# Mutating a nanobody against the translation repressor RelE

The target is the translation repressor RelE from Phyllobacteriaceae.

Target sequence: MSWRVEFTLRAKKDIERLSTKDQRRILEFLSGRVSAHPDPKVLAKRLTATKEEAWRFRVGDYRIIVQFWDSRLVVLVVEIGNRREVYR

Starting nanobody, numbered sequentially along the chain: DVQLVESGGGLVQPGGSLRLSCAASGDIFIVHRMGWYRQAPGKQRELVATITSGGSTKYADSVKGRFTISRDNAKNTVYLQMNSLRPEDTAVYYCNARFFSRSYTLSDYWGQGTLVTVSS

Co-folded model of the target and the binder:
């Protein structure tokens, strides 16, 4: 069972600003750890301050905000940010 | 538009060898994994071997020691060297690739298959 991965327009803009090395690290995490996992939510933390269900992965210095569309087996990447940012 | 093209199948005697190749072309940004699956008549498609972009390999138990998967990263091409072939290896062999497109969509793609027949 494999999850497809898709990016929102915001997430595409976020990842495109990163170095090639950091882009590959994030994409390899999504394809290797997350996409192949039968229940990838166990690798993430649920964000409690939102009305929409959102989840967070951490990869190096980055946080990756996603939604899980269980019935379609899609991981939707919504936002990628640097964990060391003081404000958002 | 992504295309996977297999080649190298054919008829071979037991104990013989064949080398399969699969070239991927089209809207390919980052390849996660390429590999080979096979399907014999009346059976489900089964994994034969995979190789990641970093070179990590996996093999079905039934082919370990006899088959070797390799890749040419520059050509987005994967190879399967099949030695010591047995009648039980007779199947249609399918190339598979899992990769991100340039629109950051991760999907699986499949080739049309190439027939390998091992018979005396």
């Amino acid at each position: 069972m494999s999850w497809r991965v898709e990016f929102t327009l915001r997430a595409k803009k976020d990842i495109e600003r990163l170095s090639t090395k950091d882009q590959r690290r994030i994409l390899e995490f999504l394809s290797g750890r997350v996409s192949a996992h039968p229940d990838p939510k166990v690798l993430a933390k649920r964000l409690t301050a939102t009305k929409e269900e959102a989840w967070r992965f951490r990869v190096g210095d980055y946080r990756i905000i996603v939604q899980f569309w269980d019935s379609r087996l899609v991981v939707l990447v919504v936002e990628i940010g640097n964990r060391r940012e003081v404000y958002r | 538009d992504v295309q996977l093209v297999e080649s190298g199948g054919g008829l071979v005697q037991p104990g013989g060898s064949l080398r399969l190749s699969c070239a991927a072309s089209g809207d390919i940004f980052i390849v996660h994994r390429m590999g080979w699956y096979r399907q014999a008549p009346g059976k489900q498609r089964e994994l034969v071997a995979t190789i990641t972009s970093g070179g990590s390999t996996k093999y079905a138990d039934s082919v370990k020691g006899r088959f070797t998967i390799s890749r040419d990263n520059a050509k987005n091409t994967v190879y399967l060297q099949m030695n010591s072939l047995r009648p039980e290896d007779t199947a249609v062999y399918y190339c598979n690739a899992r990769f991100f497109s340039r629109s950051y969509t991760l999907s699986d793609y499949w080739g049309q298959g190439t027939l390998v027949t091992v018979s005396s």

All structures and binding effects described here were computed, not measured.

## Design 1

Relative to the starting nanobody, mutating isoleucine 30 to aspartate and histidine 32 to tryptophan gave a far poorer predicted binder. In the original CDR1, Ile30 lay against the target's Arg24 and Leu27, and His32 hydrogen-bonded to its Ser31. The mutant could not be placed reliably, though a charge beside leucine and a bulky ring in a polar spot were both plausible liabilities. The starting nanobody remained the working design.

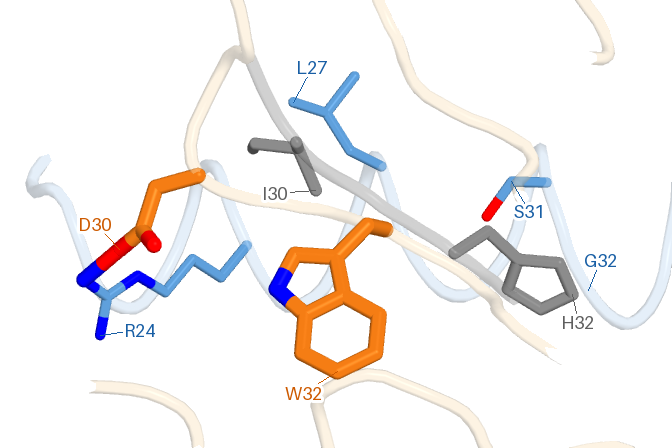
Isoleucine 30 to aspartate and histidine 32 to tryptophan near target Arg24, Leu27 and Ser31, with old side chains gray, new ones orange and target residues blue. These views use one predicted model apiece and draw its polar contacts as dashes; the discussion ignores those that don't recur across predictions.

## Design 2

Two CDR3 mutations came next, phenylalanine 100 to leucine and tyrosine 104 to isoleucine, and predicted binding declined sharply. Phe100 had rested on the target's Val5 and Leu27. Tyr104 had nestled among its Phe7, Lys12, Ile15, Glu16 and Leu27, hydrogen-bonding to Gln23. No dependable complex emerged, perhaps because the smaller side chains left too much greasy surface uncovered. Both were discarded.

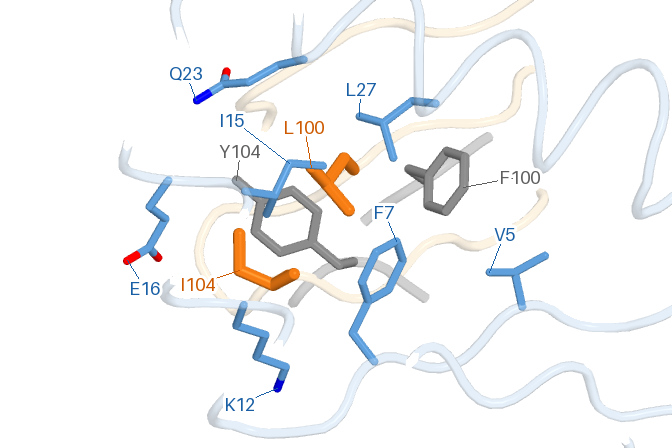
Phenylalanine 100 to leucine and tyrosine 104 to isoleucine, with target Val5, Phe7, Ile15 and Leu27.

## Design 3

With isoleucine 30 changed to arginine and leucine 106 to tyrosine, binding was expected to be greatly reduced. Leu106, in CDR3, had touched the target's Val5 and Ser31 and made a main-chain hydrogen bond with Val5. The mutant's position was uncertain. Tyrosine may have been too large there, and arginine may have been repelled by the target's Arg24. Neither was kept.

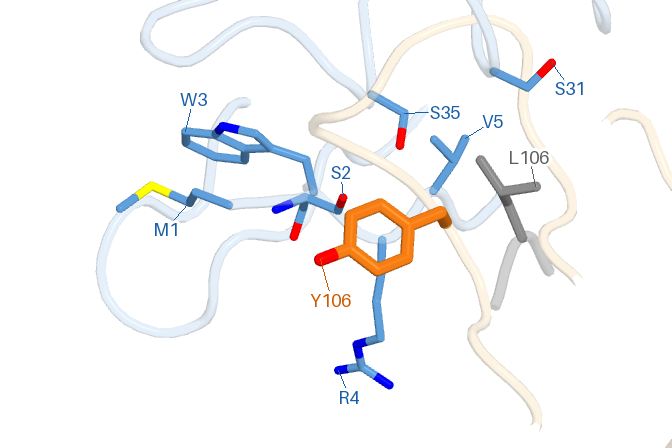
Leucine 106 to tyrosine, laid onto the earlier design's pose, near target Val5, Ser31 and Ser35.

## Design 4

Mutating isoleucine 30 to leucine and phenylalanine 100 to proline made a much poorer predicted binder than the working design, with no trustworthy binding mode. The leucine was conservative, so suspicion fell on proline, which removed the ring facing the target's Val5 and Leu27 and would constrain the CDR3 backbone. The pair was dropped.

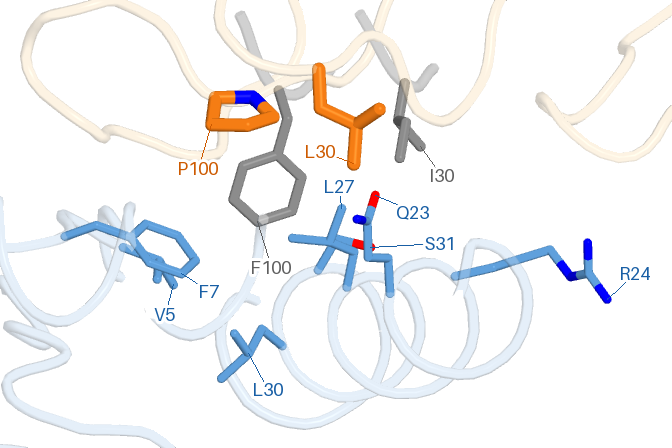
Isoleucine 30 to leucine and phenylalanine 100 to proline, with target Val5, Arg24 and Leu27.

## Design 5

Serine 103 was changed to aspartate and threonine 105 to serine, leaving predicted binding essentially unchanged. In CDR3, Ser103's backbone hydrogen bond to the target's Lys12 gave way to a salt bridge, while Ser105 hydrogen-bonded to the target's Glu6, which threonine had simply touched. Such polar pairings compete with water, which may explain the lack of gain. The working design stayed as it was.

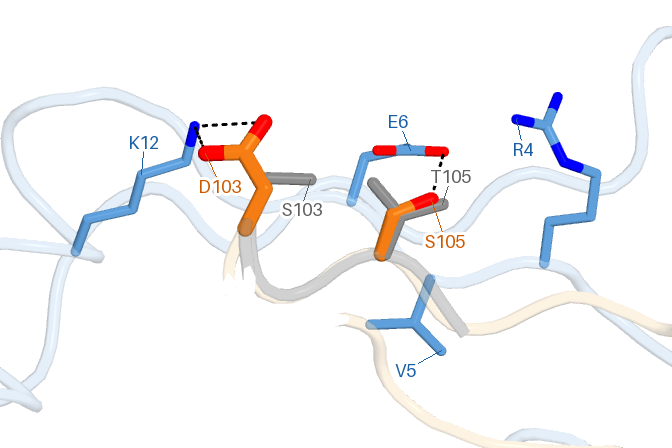
Serine 103 to aspartate and threonine 105 to serine, with target Glu6 and Lys12.

## Design 6

With isoleucine 30 mutated to tyrosine and phenylalanine 100 to tryptophan, predicted binding was enhanced. Tyr30 kept contact with the target's Arg24 and traded Leu27 for Glu28, to which it hydrogen-bonded. Trp100 still covered the target's Val5 and Leu27 but also reached Phe7, Leu30 and Ser31, with hydrogen bonds to Ser31 and the Leu27 backbone. An indole, broad and greasy but carrying a polar NH, seemed well suited to that mixed surface.

Nearby, the binder's His32 gained a hydrogen bond to Glu28 and its Phe29 reached Gln23, while Leu106 let go of Val5 and Arg98 lost its bond to the target's Trp3 backbone. The credit could not be divided, and both mutations entered the working design.

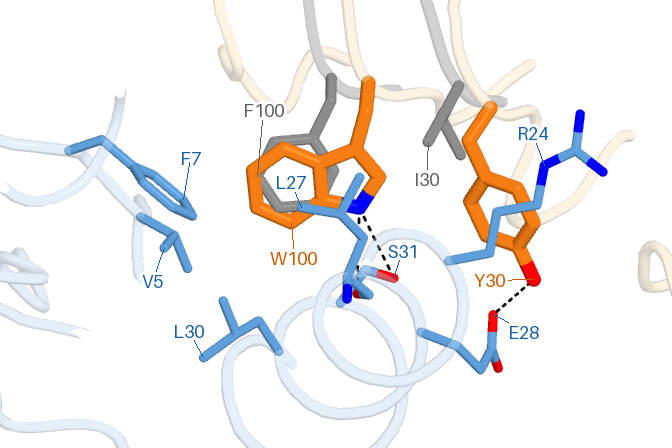
Isoleucine 30 to tyrosine and phenylalanine 100 to tryptophan, with target Val5, Phe7, Leu27, Glu28 and Ser31.

## Design 7

Relative to the new working design, serine 103 to aspartate with leucine 106 to threonine gave a far poorer predicted binder. This time Asp103 only grazed the target's Lys12. Thr106 restored main-chain bonding to the target's Val5, but the binder's Arg98 lost its bond to Ser35, Phe29 left Gln23 and Tyr104 left Glu16. Since Asp103 had been tolerated earlier, threonine was the likelier culprit, although the background had changed. Both were set aside.

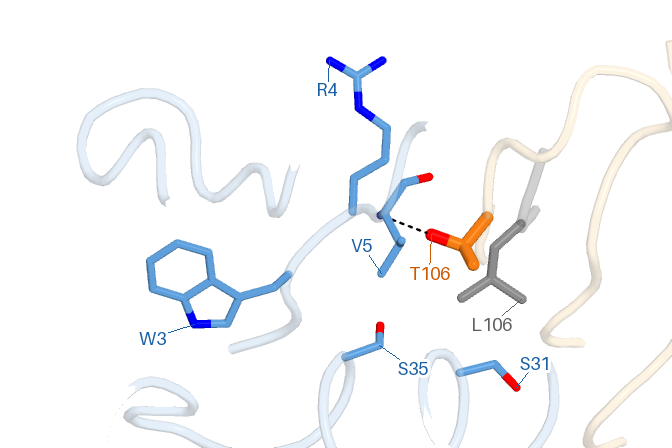
Leucine 106 to threonine, with target Val5, Ser31 and Ser35.

## Design 8

Tyrosine 30 was returned to isoleucine and tyrosine 104 changed to isoleucine, and predicted binding declined. Ile30 touched the target's Arg24, Leu27 and Glu28 but could not hydrogen-bond, and the binder's His32 also lost its bond to Glu28. Ile104 kept the target's Phe7, Ile15 and Leu27 but fell short of Lys12, Glu16 and Gln23, suggesting that it filled only the hydrophobic floor of the site. The working design kept both tyrosines.

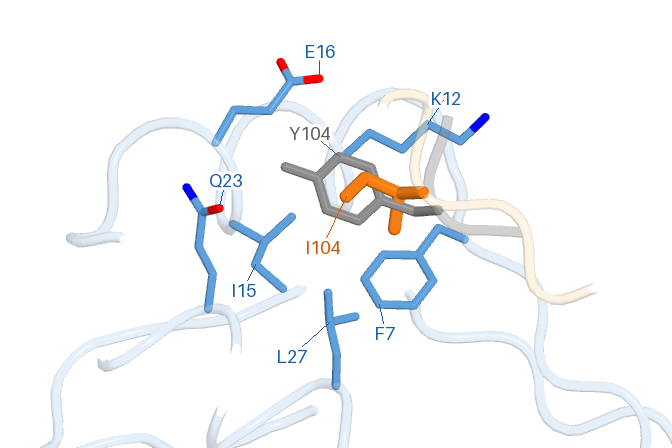
Tyrosine 104 to isoleucine, with target Phe7, Lys12, Ile15, Glu16, Gln23 and Leu27.

## Design 9

With phenylalanine 29 mutated to arginine and tyrosine 104 to phenylalanine, binding was predicted to improve. In CDR1, Phe29 had leaned on the target's Gln23 and Leu27. Arg29 kept Leu27, hydrogen-bonded to Gln23 and formed a salt bridge with Glu16. Phe104 preserved the tyrosine's ring contacts and gave up only its bond to Gln23. The mutations looked complementary, with arginine taking over the polar partner as the hydroxyl left. Both joined the working design.

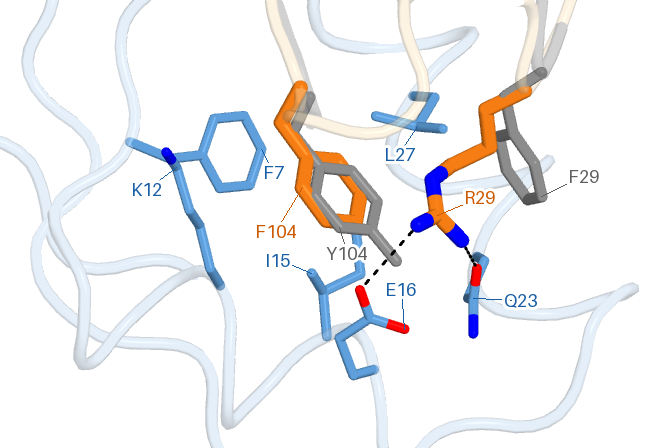
Phenylalanine 29 to arginine and tyrosine 104 to phenylalanine, with target Glu16, Gln23 and Leu27.

## Design 10

Against this working design, serine 53 to asparagine with phenylalanine 104 back to tyrosine made a poorer predicted binder. Position 53, in CDR2, hardly reached the target's Glu28 with either side chain. Tyr104 made the same contacts as phenylalanine, without regaining the Gln23 bond, and the binder's Arg29 lost its salt bridge to the target's Glu16. The hydroxyl probably interfered with the arginine, though an effect of Asn53 could not be excluded. Neither was retained.

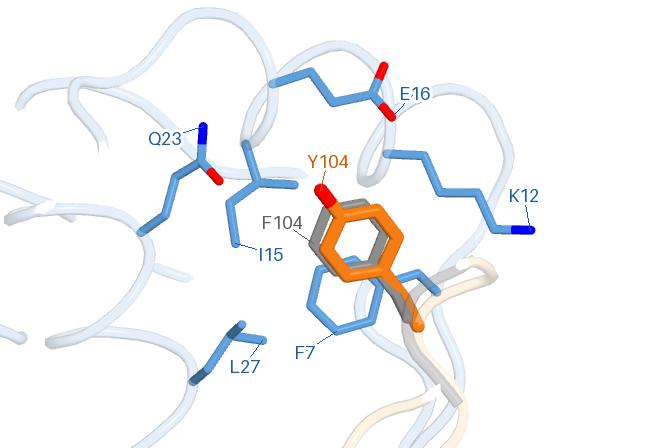
Phenylalanine 104 to tyrosine, with target Phe7, Ile15, Glu16 and Gln23.

## Design 11

Arginine 98 was changed to phenylalanine and leucine 106 to valine, and predicted binding fell steeply. Arg98, in CDR3, had hydrogen-bonded to the target's Ser35, which phenylalanine cannot do, and valine offered less reach than leucine toward the target's Ser31. Without a credible model of the complex, these remained guesses. The working design was unchanged.

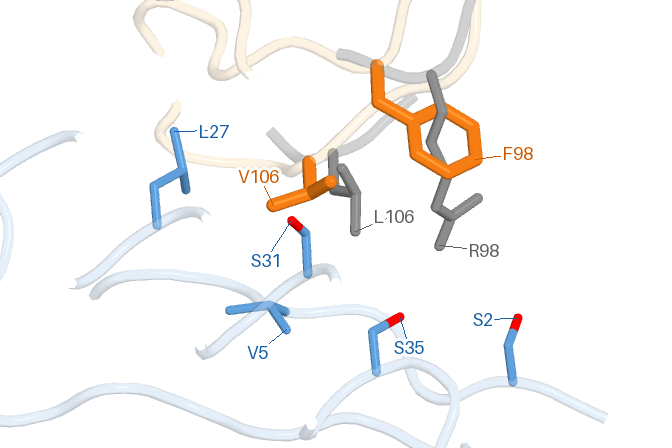
Arginine 98 to phenylalanine and leucine 106 to valine, with target Ser31 and Ser35.

## Design 12

With histidine 32 mutated to valine and tryptophan 100 to phenylalanine, expected binding was greatly reduced. Val32 still touched the target's Ser31 but lacked histidine's hydrogen bonds to it and to Glu28. Phe100 lost the indole's hydrogen bonds and its reach to the target's Phe7 and Leu30. The binder's Arg29 and Ser103 also lost their bonds to Gln23 and Lys12, and Leu106's return to Val5 apparently did not compensate. Both mutations were discarded.

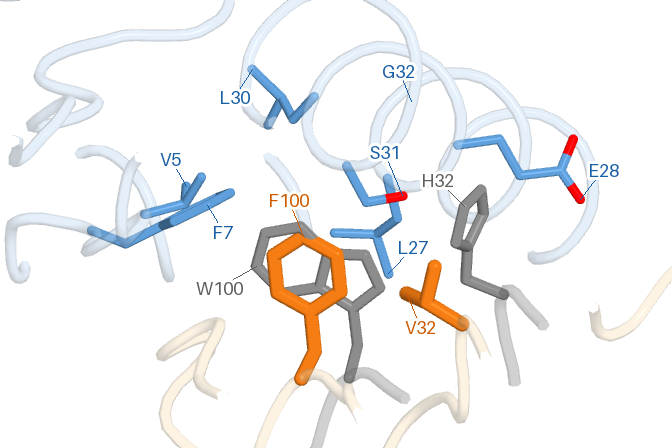
Histidine 32 to valine and tryptophan 100 to phenylalanine, with target Phe7, Leu27, Glu28 and Ser31.

## Design 13

Reverting arginine 29 to phenylalanine and tyrosine 30 to isoleucine made a poorer predicted binder than the working design. Phe29 touched only the target's Leu27 and Ile30 only its Arg24, so the polar links to Glu16, Gln23 and Glu28 disappeared, including the one from the binder's His32. CDR3 also slipped away from the target's Lys12. Hydrophobic contact alone seemed a weaker use of this part of CDR1, and the reversions were dropped.

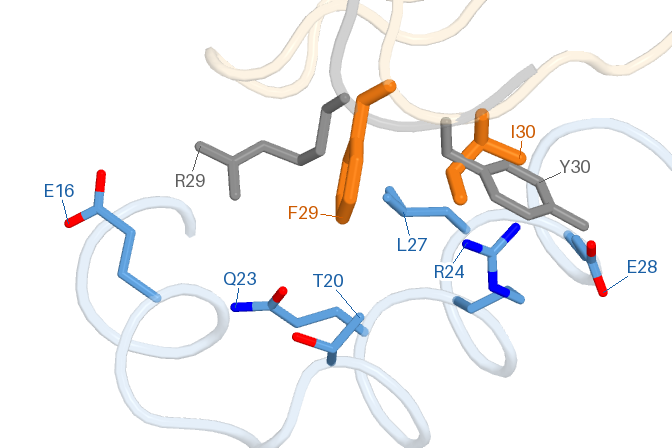
Arginine 29 to phenylalanine and tyrosine 30 to isoleucine, with target Glu16, Gln23, Arg24 and Glu28.

## Design 14

Tyrosine 30 was mutated to asparagine and serine 103 to lysine, with a large decline in predicted binding. Asn30, polar but short, kept only the target's Leu27 and lost Arg24 and Glu28. Lys103 lost the backbone bond to the target's Lys12 and scarcely met it, possibly because like charges repel. Neither was carried forward.

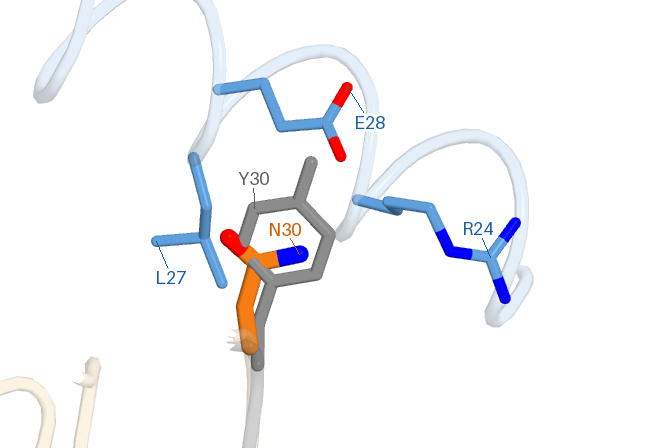
Tyrosine 30 to asparagine, with target Arg24, Leu27 and Glu28.

## Design 15

With tyrosine 30 changed to tryptophan and leucine 106 to tyrosine, binding was predicted to be much weaker. Trp30 covered the same target residues, Arg24, Leu27 and Glu28, but without the Glu28 hydrogen bond. Tyr106 extended past the target's Ser31 to Ser35, and the binder's Arg98 lost its bond there, perhaps crowded out by the ring. The working design stood.

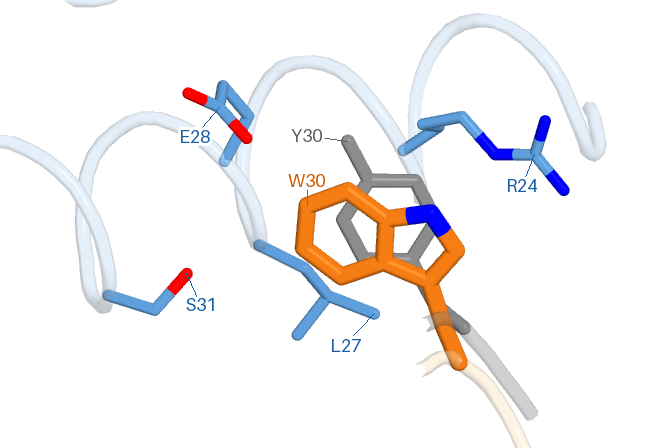
Tyrosine 30 to tryptophan, with target Arg24, Leu27 and Glu28.

## Design 16

Mutating histidine 32 to aspartate and tryptophan 100 to phenylalanine gave a poorer predicted binder than the working design. Asp32 kept the hydrogen bond to the target's Ser31 but not to the like-charged Glu28, and Phe100 again covered less than tryptophan. The binder's Arg29, Tyr30 and Arg98 lost their bonds to Gln23, Glu28 and Ser35. Still, the decline was milder than in design 12, which differed only in having valine at 32, suggesting that bonding to Ser31 mattered. Neither mutation was kept.

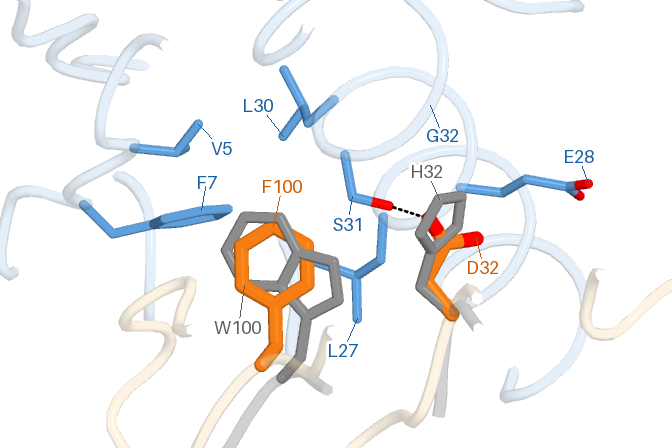
Histidine 32 to aspartate and tryptophan 100 to phenylalanine, with target Phe7, Leu27, Glu28 and Ser31.

## Design 17

Tyrosine 30 was changed to arginine and phenylalanine 104 to leucine, and predicted binding dropped sharply. The mutant found no convincing position on the target. Arginine might have paired with the target's Glu28 but would also have neighboured its Arg24, while leucine offered less surface than a ring to its Phe7, Ile15 and Leu27. Both were set aside.

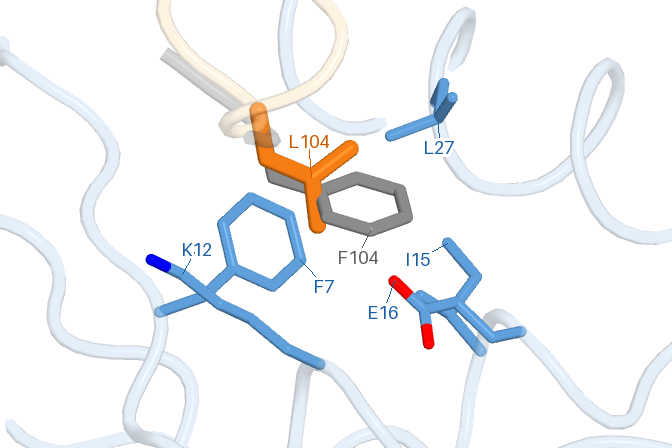
Phenylalanine 104 to leucine, with target Phe7, Ile15 and Leu27.

## Design 18

With serine 103 mutated to leucine and phenylalanine 104 to lysine, expected binding was greatly reduced, and the complex could not be modelled reliably. Ser103 had bonded through its backbone, so the lysine seemed the more damaging change: it replaced a well-seated ring with a positive charge near the target's Lys12 and hydrophobic patch. The working design was retained.

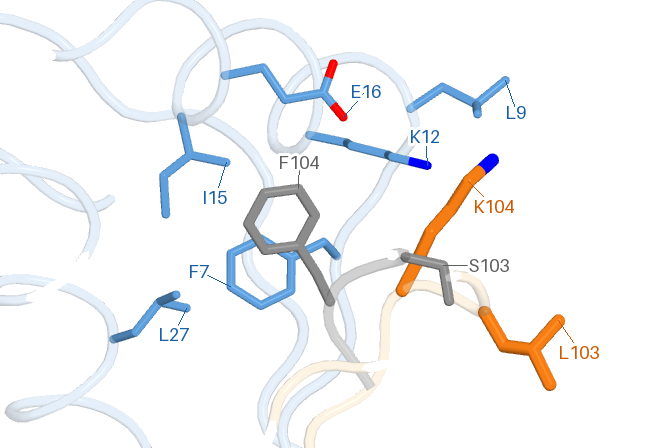
Serine 103 to leucine and phenylalanine 104 to lysine, with target Phe7, Lys12, Ile15 and Leu27.

## The resulting nanobody

Design 9 was the best overall, carrying phenylalanine 29 to arginine, isoleucine 30 to tyrosine, phenylalanine 100 to tryptophan and tyrosine 104 to phenylalanine. It was predicted to bind far better than the starting nanobody, with moderate confidence in the modelled interface.

Final sequence: DVQLVESGGGLVQPGGSLRLSCAASGDIRYVHRMGWYRQAPGKQRELVATITSGGSTKYADSVKGRFTISRDNAKNTVYLQMNSLRPEDTAVYYCNARFWSRSFTLSDYWGQGTLVTVSS

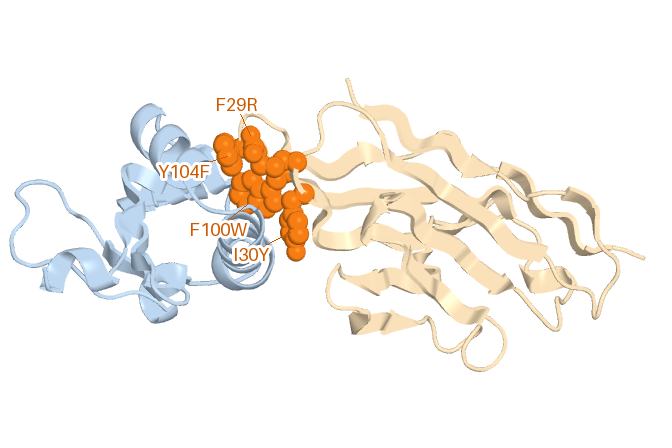
The whole final complex, with the target pale blue, the binder pale orange and side chains that differ from the start as orange spheres.

## What the target wants from a binder

The predictions favored large CDR3 aromatics over the target's hydrophobic patch of Val5, Phe7, Ile15, Leu27 and Leu30: tryptophan at binder position 100, which also made hydrogen bonds, and phenylalanine at 104, whose lack of a hydroxyl seemed to suit the neighbouring Arg29. Around that core they favored side chains able to reach polar partners: the binder's Arg29 for the target's Glu16 and Gln23, Tyr30 for Glu28, His32 for Glu28 and Ser31, and Arg98 for Ser35. Serine sufficed at 103, whose backbone met Lys12, and leucine was best left at 106, where every replacement accompanied a large predicted loss.

The predictions argued against shrinking the residue at 100, losing the ring at 104, stripping hydrogen-bonding groups from CDR1, or placing positive charge at 30, 103 or 104, near the target's Arg24 and Lys12. Because mutations always came in pairs, most of these single-position preferences remain inferences.